User: How can a small protein grip a surface where acidic side chains sit among methionines? The target is glycine cleavage system protein H from Lentisphaerota, and the binder is a helical, 63-residue minibinder.

Target: MLEYPPELAYSPAHTWARVDEAQGTAEMGVTEPLSERLDEIHSIDMPREGDEIEMDEMCIHLHLNTNIIHLRAPMSGRVVEINRDVLDNPNLLHVSPYKHWIMRMECDELEELDMMMSAAQYSRHVDA

Starting binder: DRERRERRRELRRRKSPELMRLVMTFAAILGDRMSDEQEDRLYEAETEAELRAVYAEIAEALQ

Backbone model:
């Protein structure tokens, strides 16, 4: 049984953030429960570097066999880097979802962390 | 829709973290099936009872 890395913050929409509070930055990715529900990922649409994203906004789109899955941003901020390895090979999200970040952002409001879940809270969220 | 984002940010700041997590949970369940107006209604709810009522109404309409 895989555990949820304790250093990450988790959203109810099954995305995670690795927040560096000193720098005011975050990486985001998908949780294992979400990646387990996905079939083959043929392509991923990412925002552009420089785009401003609002917390809970659908900002990343995974094109699957018959449908599109929309990822919601865990925090508000400006995109500073996209992961080109994931852009080129989205199936990395199946292999190691907590290793393969999707994008990095400068956070607008670190107070949004109060709305995110710890690993223990997220575990209960998944089991409910 | 910068005005809509600013409205959502204002509404988010007024909610308890627990209520906001429930809003985000319901928005994730309903996904892209909601109209912008339906999603705005979820964010407008100020209590859990209101939120659950709005969610039930939207879920029923989307069946």
């Amino acid at each position: 049984m895989l555990e949820y890395p304790p250093e990450l913050a988790y959203s109810p929409a099954h995305t995670w953030a690795r927040v560096d509070e000193a720098q005011g930055t975050a990486e985001m990715g998908v949780t294992e429960p979400l990646s387990e529900r996905l079939d083959e990922i043929h392509s991923i649409d990412m925002p552009r570097e420089g785009d401003e994203i609002e917390m809970d906004e659908m900002c990343i789109h995974l094109h699957l066999n018959t449908n599109i899955i929309h990822l919601r941003a865990p925090m508000s901020g400006r995109v500073v880097e996209i992961n080109r390895d994931v852009l080129d090979n989205p199936n990395l999200l199946h292999v190691s979802p907590y290793k393969h970040w999707i994008m990095r952002m400068e956070c607008d409001e670190l107070e949004e962390l109060d709305m995110m879940m710890s690993a223990a809270q997220y575990s209960r969220h998944v089991d409910a | 829709d910068r005005e809509r984002r600013e409205r959502r940010r204002e509404l988010r700041r007024r909610k308890s973290p627990e209520l906001m997590r429930l809003v985000m949970t319901f928005a994730a369940i309903l996904g892209d099936r909601m109209s912008d107006e339906q999603e705005d209604r979820l964010y407008e709810a100020e209590t859990e009872a209101e939120l659950r009522a709005v969610y039930a109404e939207i879920a029923e309409a989307l069946q």

Model: Acids need polar partners to replace the water they lose, while methionines suit nonpolar contact. All structures and binding outcomes here are computed, not measured.

The binder's first helix presents arginines to target E54, E57, D108, E109 and E112. Its second lies across target P12, M55 and M115. The following loop meets target M58 and H70, and the third helix reaches target D56 and R72. This starting design is the current lead.

User: How do R13T and G31H together affect recognition of the target?

Model: Predicted recognition suffers badly. In the first helix, T13 loses arginine's salt bridge to target E109. In the loop, H31 only brushes target M58, H70 and R72, gaining little over glycine. Lost charge pairing or added bulk could be responsible.

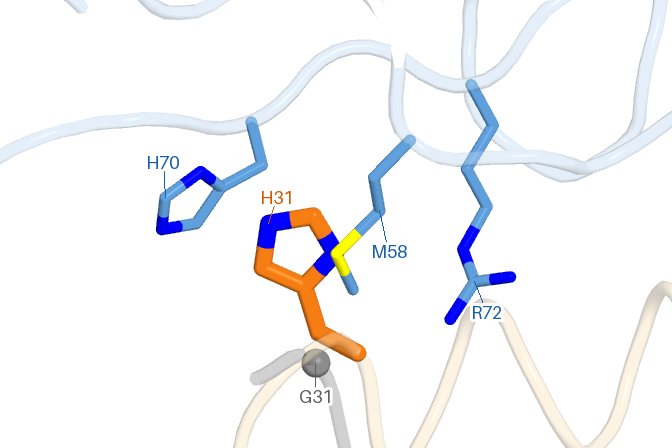
G31H near target M58, H70 and R72, with the old side chain gray, the new one orange and target residues blue. In every panel, a dashed line is a polar contact in that particular model; the discussion ignores those that don't recur across predictions.

User: Statement: R12I with Y43S would impair recognition. True?

Model: True, severely, in the prediction. Binder R12 forms salt bridges with target E54 and E112, hydrogen-bonds to S76 and rests against M55 and M115. Binder Y43, in the third helix, hydrogen-bonds to target D56. Isoleucine has no charge and serine little reach, and this design finds no reliable placement. Either mutation could be the cause.

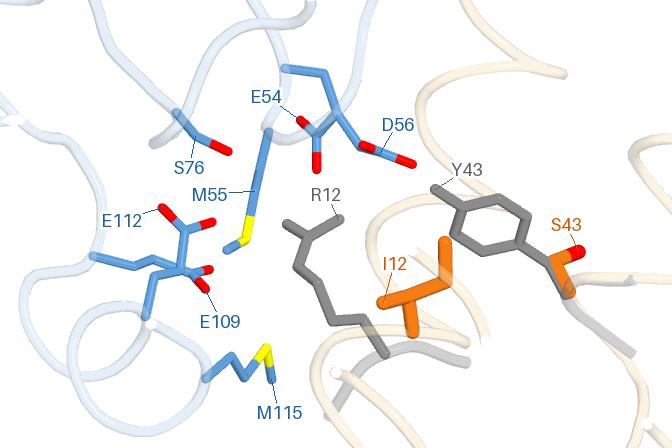
R12I and Y43S laid onto the earlier pose, near target E54, M55, D56 and E112.

User: Does M24G compromise recognition?

Model: Yes, predicted recognition is heavily compromised. Binder M24, in the second helix, nestles against target P12, M55 and D56. With glycine, no convincing complex emerges, probably because that space is left empty and the helix becomes less stable.

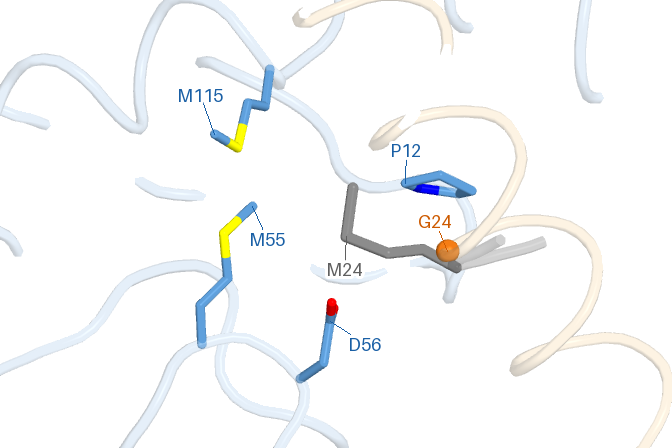
M24G beside target P12, M55, D56 and M115.

User: Is the E39D design a stronger binder than the current lead?

Model: No, it is predicted to be about equivalent, so the lead stays. Either acid at this third-helix position pairs with target R72 while sitting near the like charge of target D56. Shortening it preserves both attraction and repulsion.

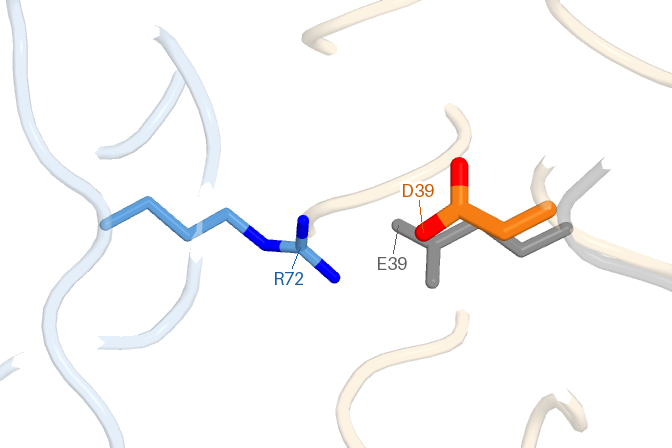
E39D beside target R72.

User: Tell me if M24L with A27N compromises binding.

Model: Yes, predicted binding is weaker. L24 still touches target P12 and D56 but misses M55. Binder A27, further along the helix, hydrogen-bonds through its backbone to target R72, whereas N27 bonds to target D56 instead. Binder R21 and T25 also lose touch with target P12 and H125, respectively. The helix may sit differently, through either mutation.

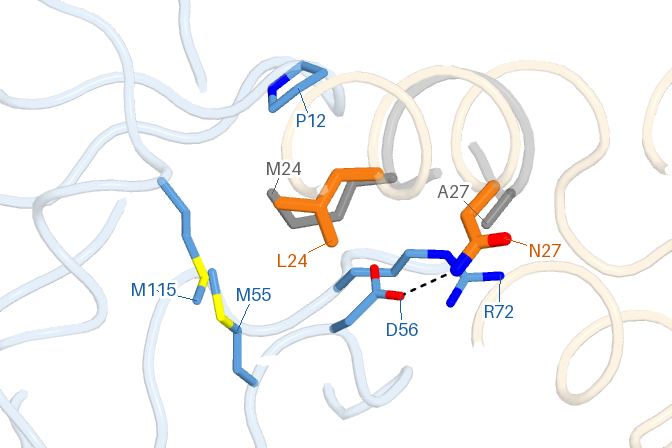
M24L and A27N near target P12, M55, D56 and R72.

User: Is the R9N design predicted to bind more strongly?

Model: No, it appears to bind far more weakly. Binder R9 reaches from the first helix to form salt bridges with target E54 and D108, and also lies against E109. Asparagine is short and neutral, which probably explains why the binder's position becomes uncertain.

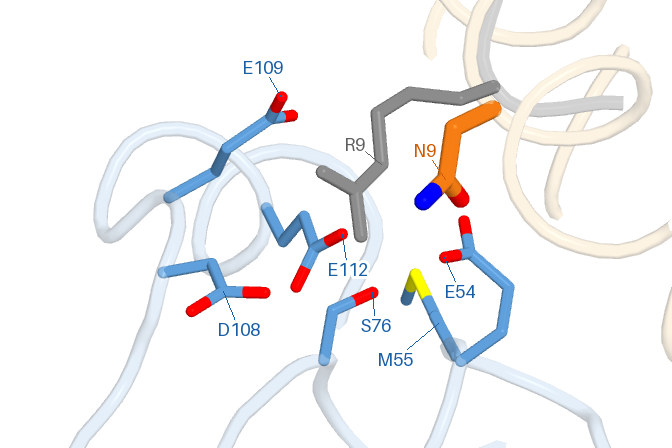
R9N laid onto the earlier pose, near target E54, D108 and E109.

User: Could you help me understand the effect of A27W on recognition?

Model: Predicted recognition falls sharply. Tryptophan presses against target D56 and R72, but the backbone hydrogen bond to R72 disappears, as do the contacts of binder R21 with target P12 and binder T25 with target H125. The large ring seems to prop the helix away.

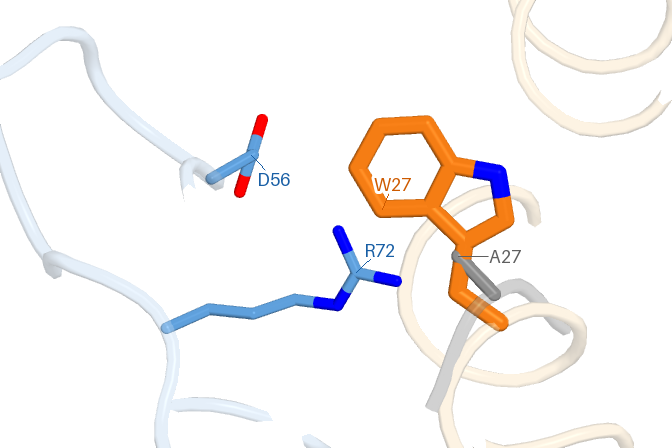
A27W beside target D56 and R72.

User: Suppose I say G31I would impair recognition. Is that true?

Model: True, a large impairment is predicted. Isoleucine leans on target M58, H70 and R72, where glycine makes little contact, yet distant binder R9 loses its salt bridge to target D108. Together with the histidine design, this suggests that the loop needs glycine's small size or backbone freedom.

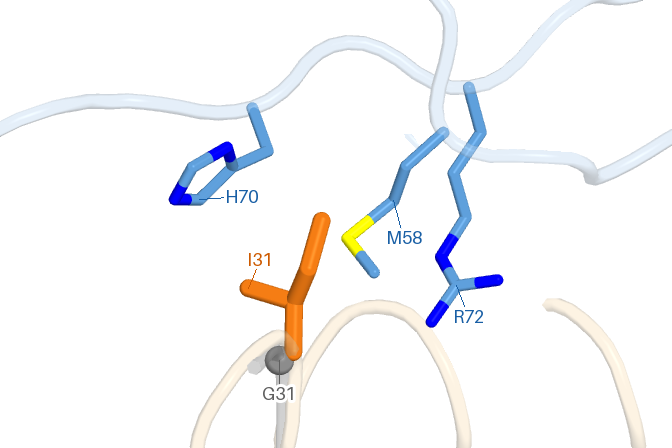
G31I beside target M58, H70 and R72.

User: Does A27G compromise recognition?

Model: No, predicted recognition improves, and this becomes the current lead. Glycine keeps the backbone hydrogen bond to target R72, so the contacts alone don't explain the gain. Removing the methyl group may allow a closer approach, consistent with asparagine and tryptophan both losing that bond.

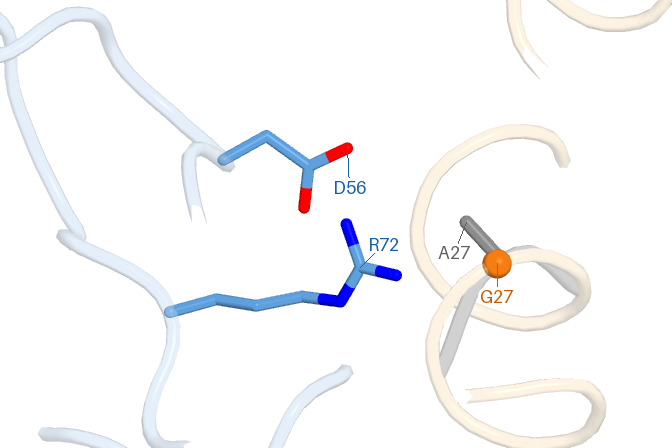
A27G beside target D56 and R72.

User: With G27 in place, does R9N give a stronger binder than the current lead?

Model: No, the prediction is again much weaker. This time N9 touches and hydrogen-bonds to target E54, but arginine's salt bridges to E54 and D108 are gone, and binder G27 loses its bond to target R72. A neutral hydrogen bond seems a poor substitute for charge pairing here.

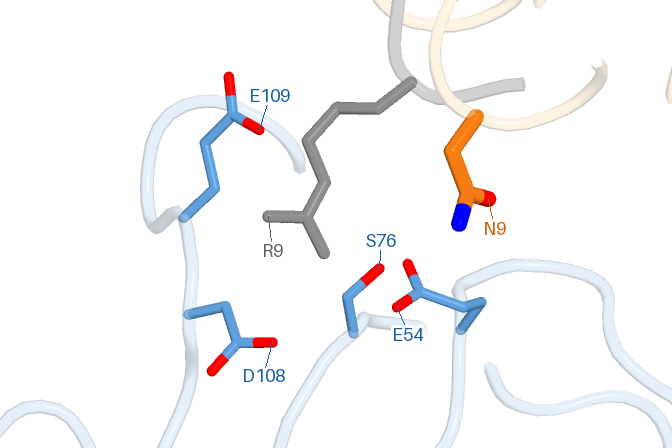
R9N near target E54, D108 and E109.

User: Tell me whether R2V with R12L compromises binding.

Model: Yes, predicted binding drops steeply, with no dependable arrangement of the two proteins. Binder R2, at the start of the first helix, only grazes target E52. Leucine might suit the target methionines near position 12, but cannot pair with target E54 and E112. That makes R12L the likelier cause, though it isn't isolated.

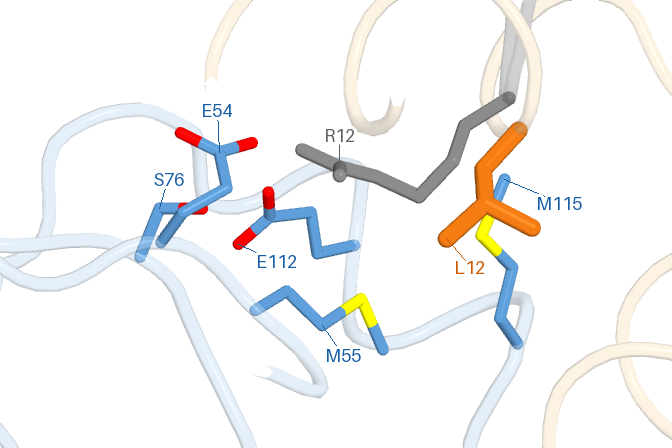
R12L laid onto the earlier pose, near target E54, M55, E112 and M115.

User: Is the design with R12E and D32E predicted to bind more strongly?

Model: No, it appears far weaker and has no trustworthy bound position. R12E puts a negative charge where arginine pairs with target E54 and E112, inviting repulsion. D32E lengthens a loop residue that touches target M58 and hydrogen-bonds to H70. Charge reversal is the more obvious suspect, but both may contribute.

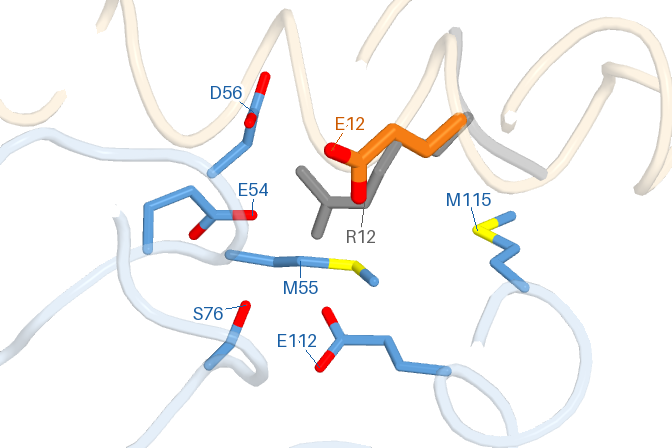
R12E laid onto the earlier pose, near target E54, S76 and E112.

User: What does R21S do to recognition?

Model: Predicted recognition suffers greatly. From the second helix, binder R21 stretches along target P12, M115 and M117 and hydrogen-bonds to the backbone of D114 and M116. Serine manages only a bond to the backbone of target M115. Neighbouring binder residues shift their contacts, apparently without replacing arginine's long stem and polar tip.

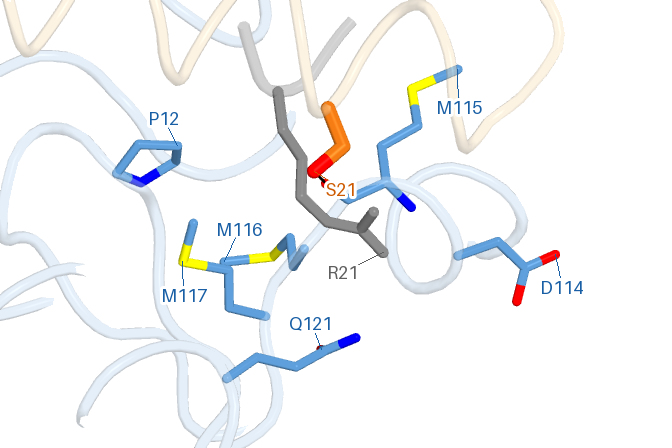
R21S near target P12, D114, M115, M116 and M117.

User: Statement: M24K would impair recognition. True?

Model: True, the predicted loss is large. Lysine touches the same target P12, M55 and D56 as methionine, but binder R5 loses its salt bridge to target E57, and binder R21 slips off target M117. Partly burying a charge may cost more than the nearby acid repays.

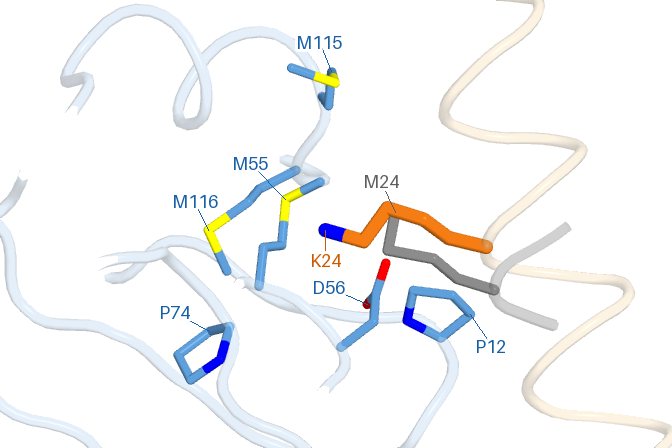
M24K beside target P12, M55 and D56.

User: Does M24R compromise recognition?

Model: Yes, severely, according to the prediction. Methionine's fit against target P12, M55 and D56 gives way to an uncertain complex. As with lysine, length seems insufficient when the side chain ends in a charge.

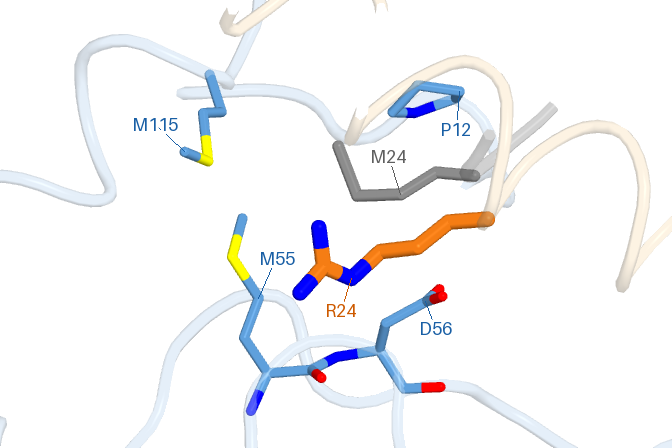
M24R laid onto the earlier pose, near target P12, M55, D56 and M115.

User: Does R12K with M34F make a stronger binder than the current lead?

Model: No, predicted binding is about equivalent, and neither mutation is kept. K12 still lies against target M55 and M115 and pairs with E112. It trades the salt bridge to target E54 for one to E109 and loses the bond to S76. In the loop, F34 skims target R72 much as methionine does. Retaining positive charge plausibly distinguishes this design from the others altered at position 12.

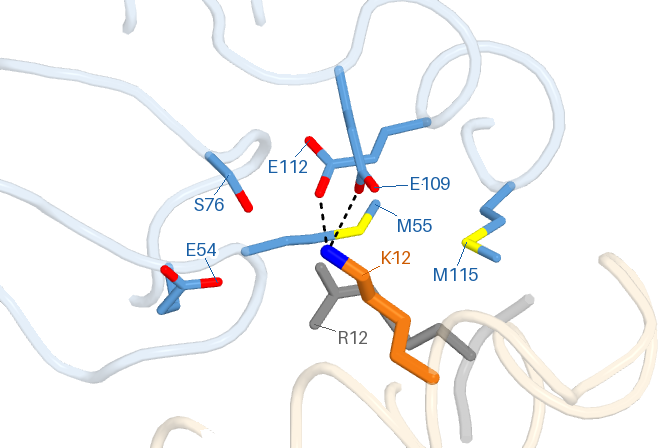
R12K near target E54, M55, E109, E112 and M115.

User: Tell me if D32W with E39I compromises binding.

Model: It doesn't; predicted binding strengthens, and both mutations join G27 in the current lead. W32 gives up aspartate's hydrogen bond to target H70 but offers a broad ring to M58 and H70. I39 makes no lasting contact, removing both the salt bridge to target R72 and the like charge near D56. Better nonpolar contact, relieved repulsion or both could explain the gain.

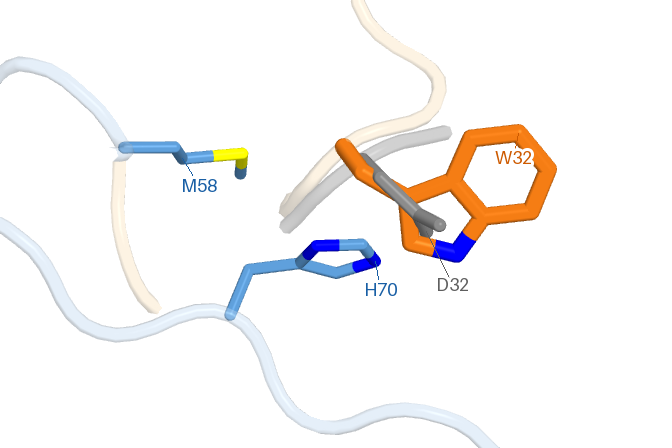
D32W beside target M58 and H70.

User: Is the design with R5Y and M34Y predicted to bind more strongly?

Model: No, it appears much weaker. In the first helix, Y5 merely rests against target E57, losing arginine's salt bridge there and its hydrogen bond to the backbone of target E52. Y34 gains contact with target M58 and a hydrogen bond to R72, while binder R21 loses touch with target P12. The gains in the loop apparently fail to offset the losses, but neither mutation is tested alone.

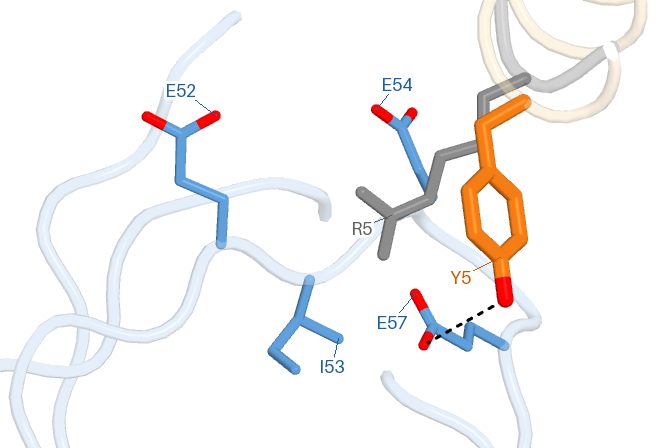
R5Y near target E52, I53, E54 and E57.

User: Which design is best overall, and what does this target want from a binder?

Model: The best carries A27G, D32W and E39I. It is predicted to bind better than the start, with a confidently modelled interface.

Final binder: DRERRERRRELRRRKSPELMRLVMTFGAILGWRMSDEQIDRLYEAETEAELRAVYAEIAEALQ

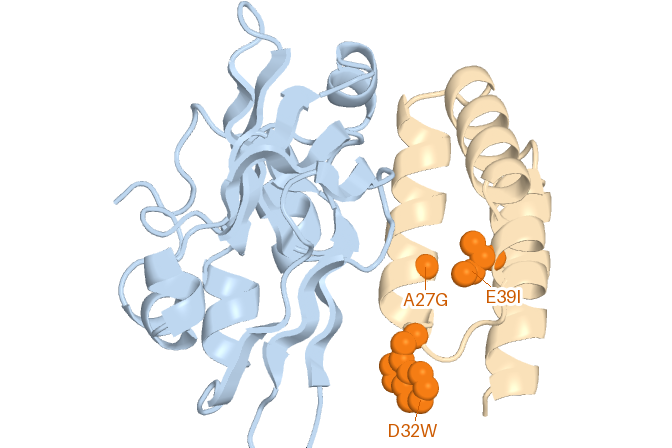
The final complex, with the target pale blue, the binder pale orange and the side chains that differ from the start as orange spheres.

The predictions favor long, positive side chains on the first helix, facing target E54, E57, D108, E109 and E112. The evidence is clearest for binder R9. R5, R12 and R13 are changed only alongside other mutations, and lysine appears tolerable at 12.

On the second helix, they favor R21, which combines nonpolar contact with hydrogen bonds to the target's backbone, and the flexible, uncharged M24 against target P12 and M55. Near target R72, they favor glycine at binder positions 27 and 31. Tryptophan at 32, against target M58 and H70, and isoleucine at 39 are favored as a pair. Binder Y43 keeps its bond to target D56, though its separate importance is untested.

The predictions argue against removing the first helix's positive charges, shortening 21, emptying or charging 24, and adding bulk at 27 or 31, where extra local contact can come at the expense of the wider interface.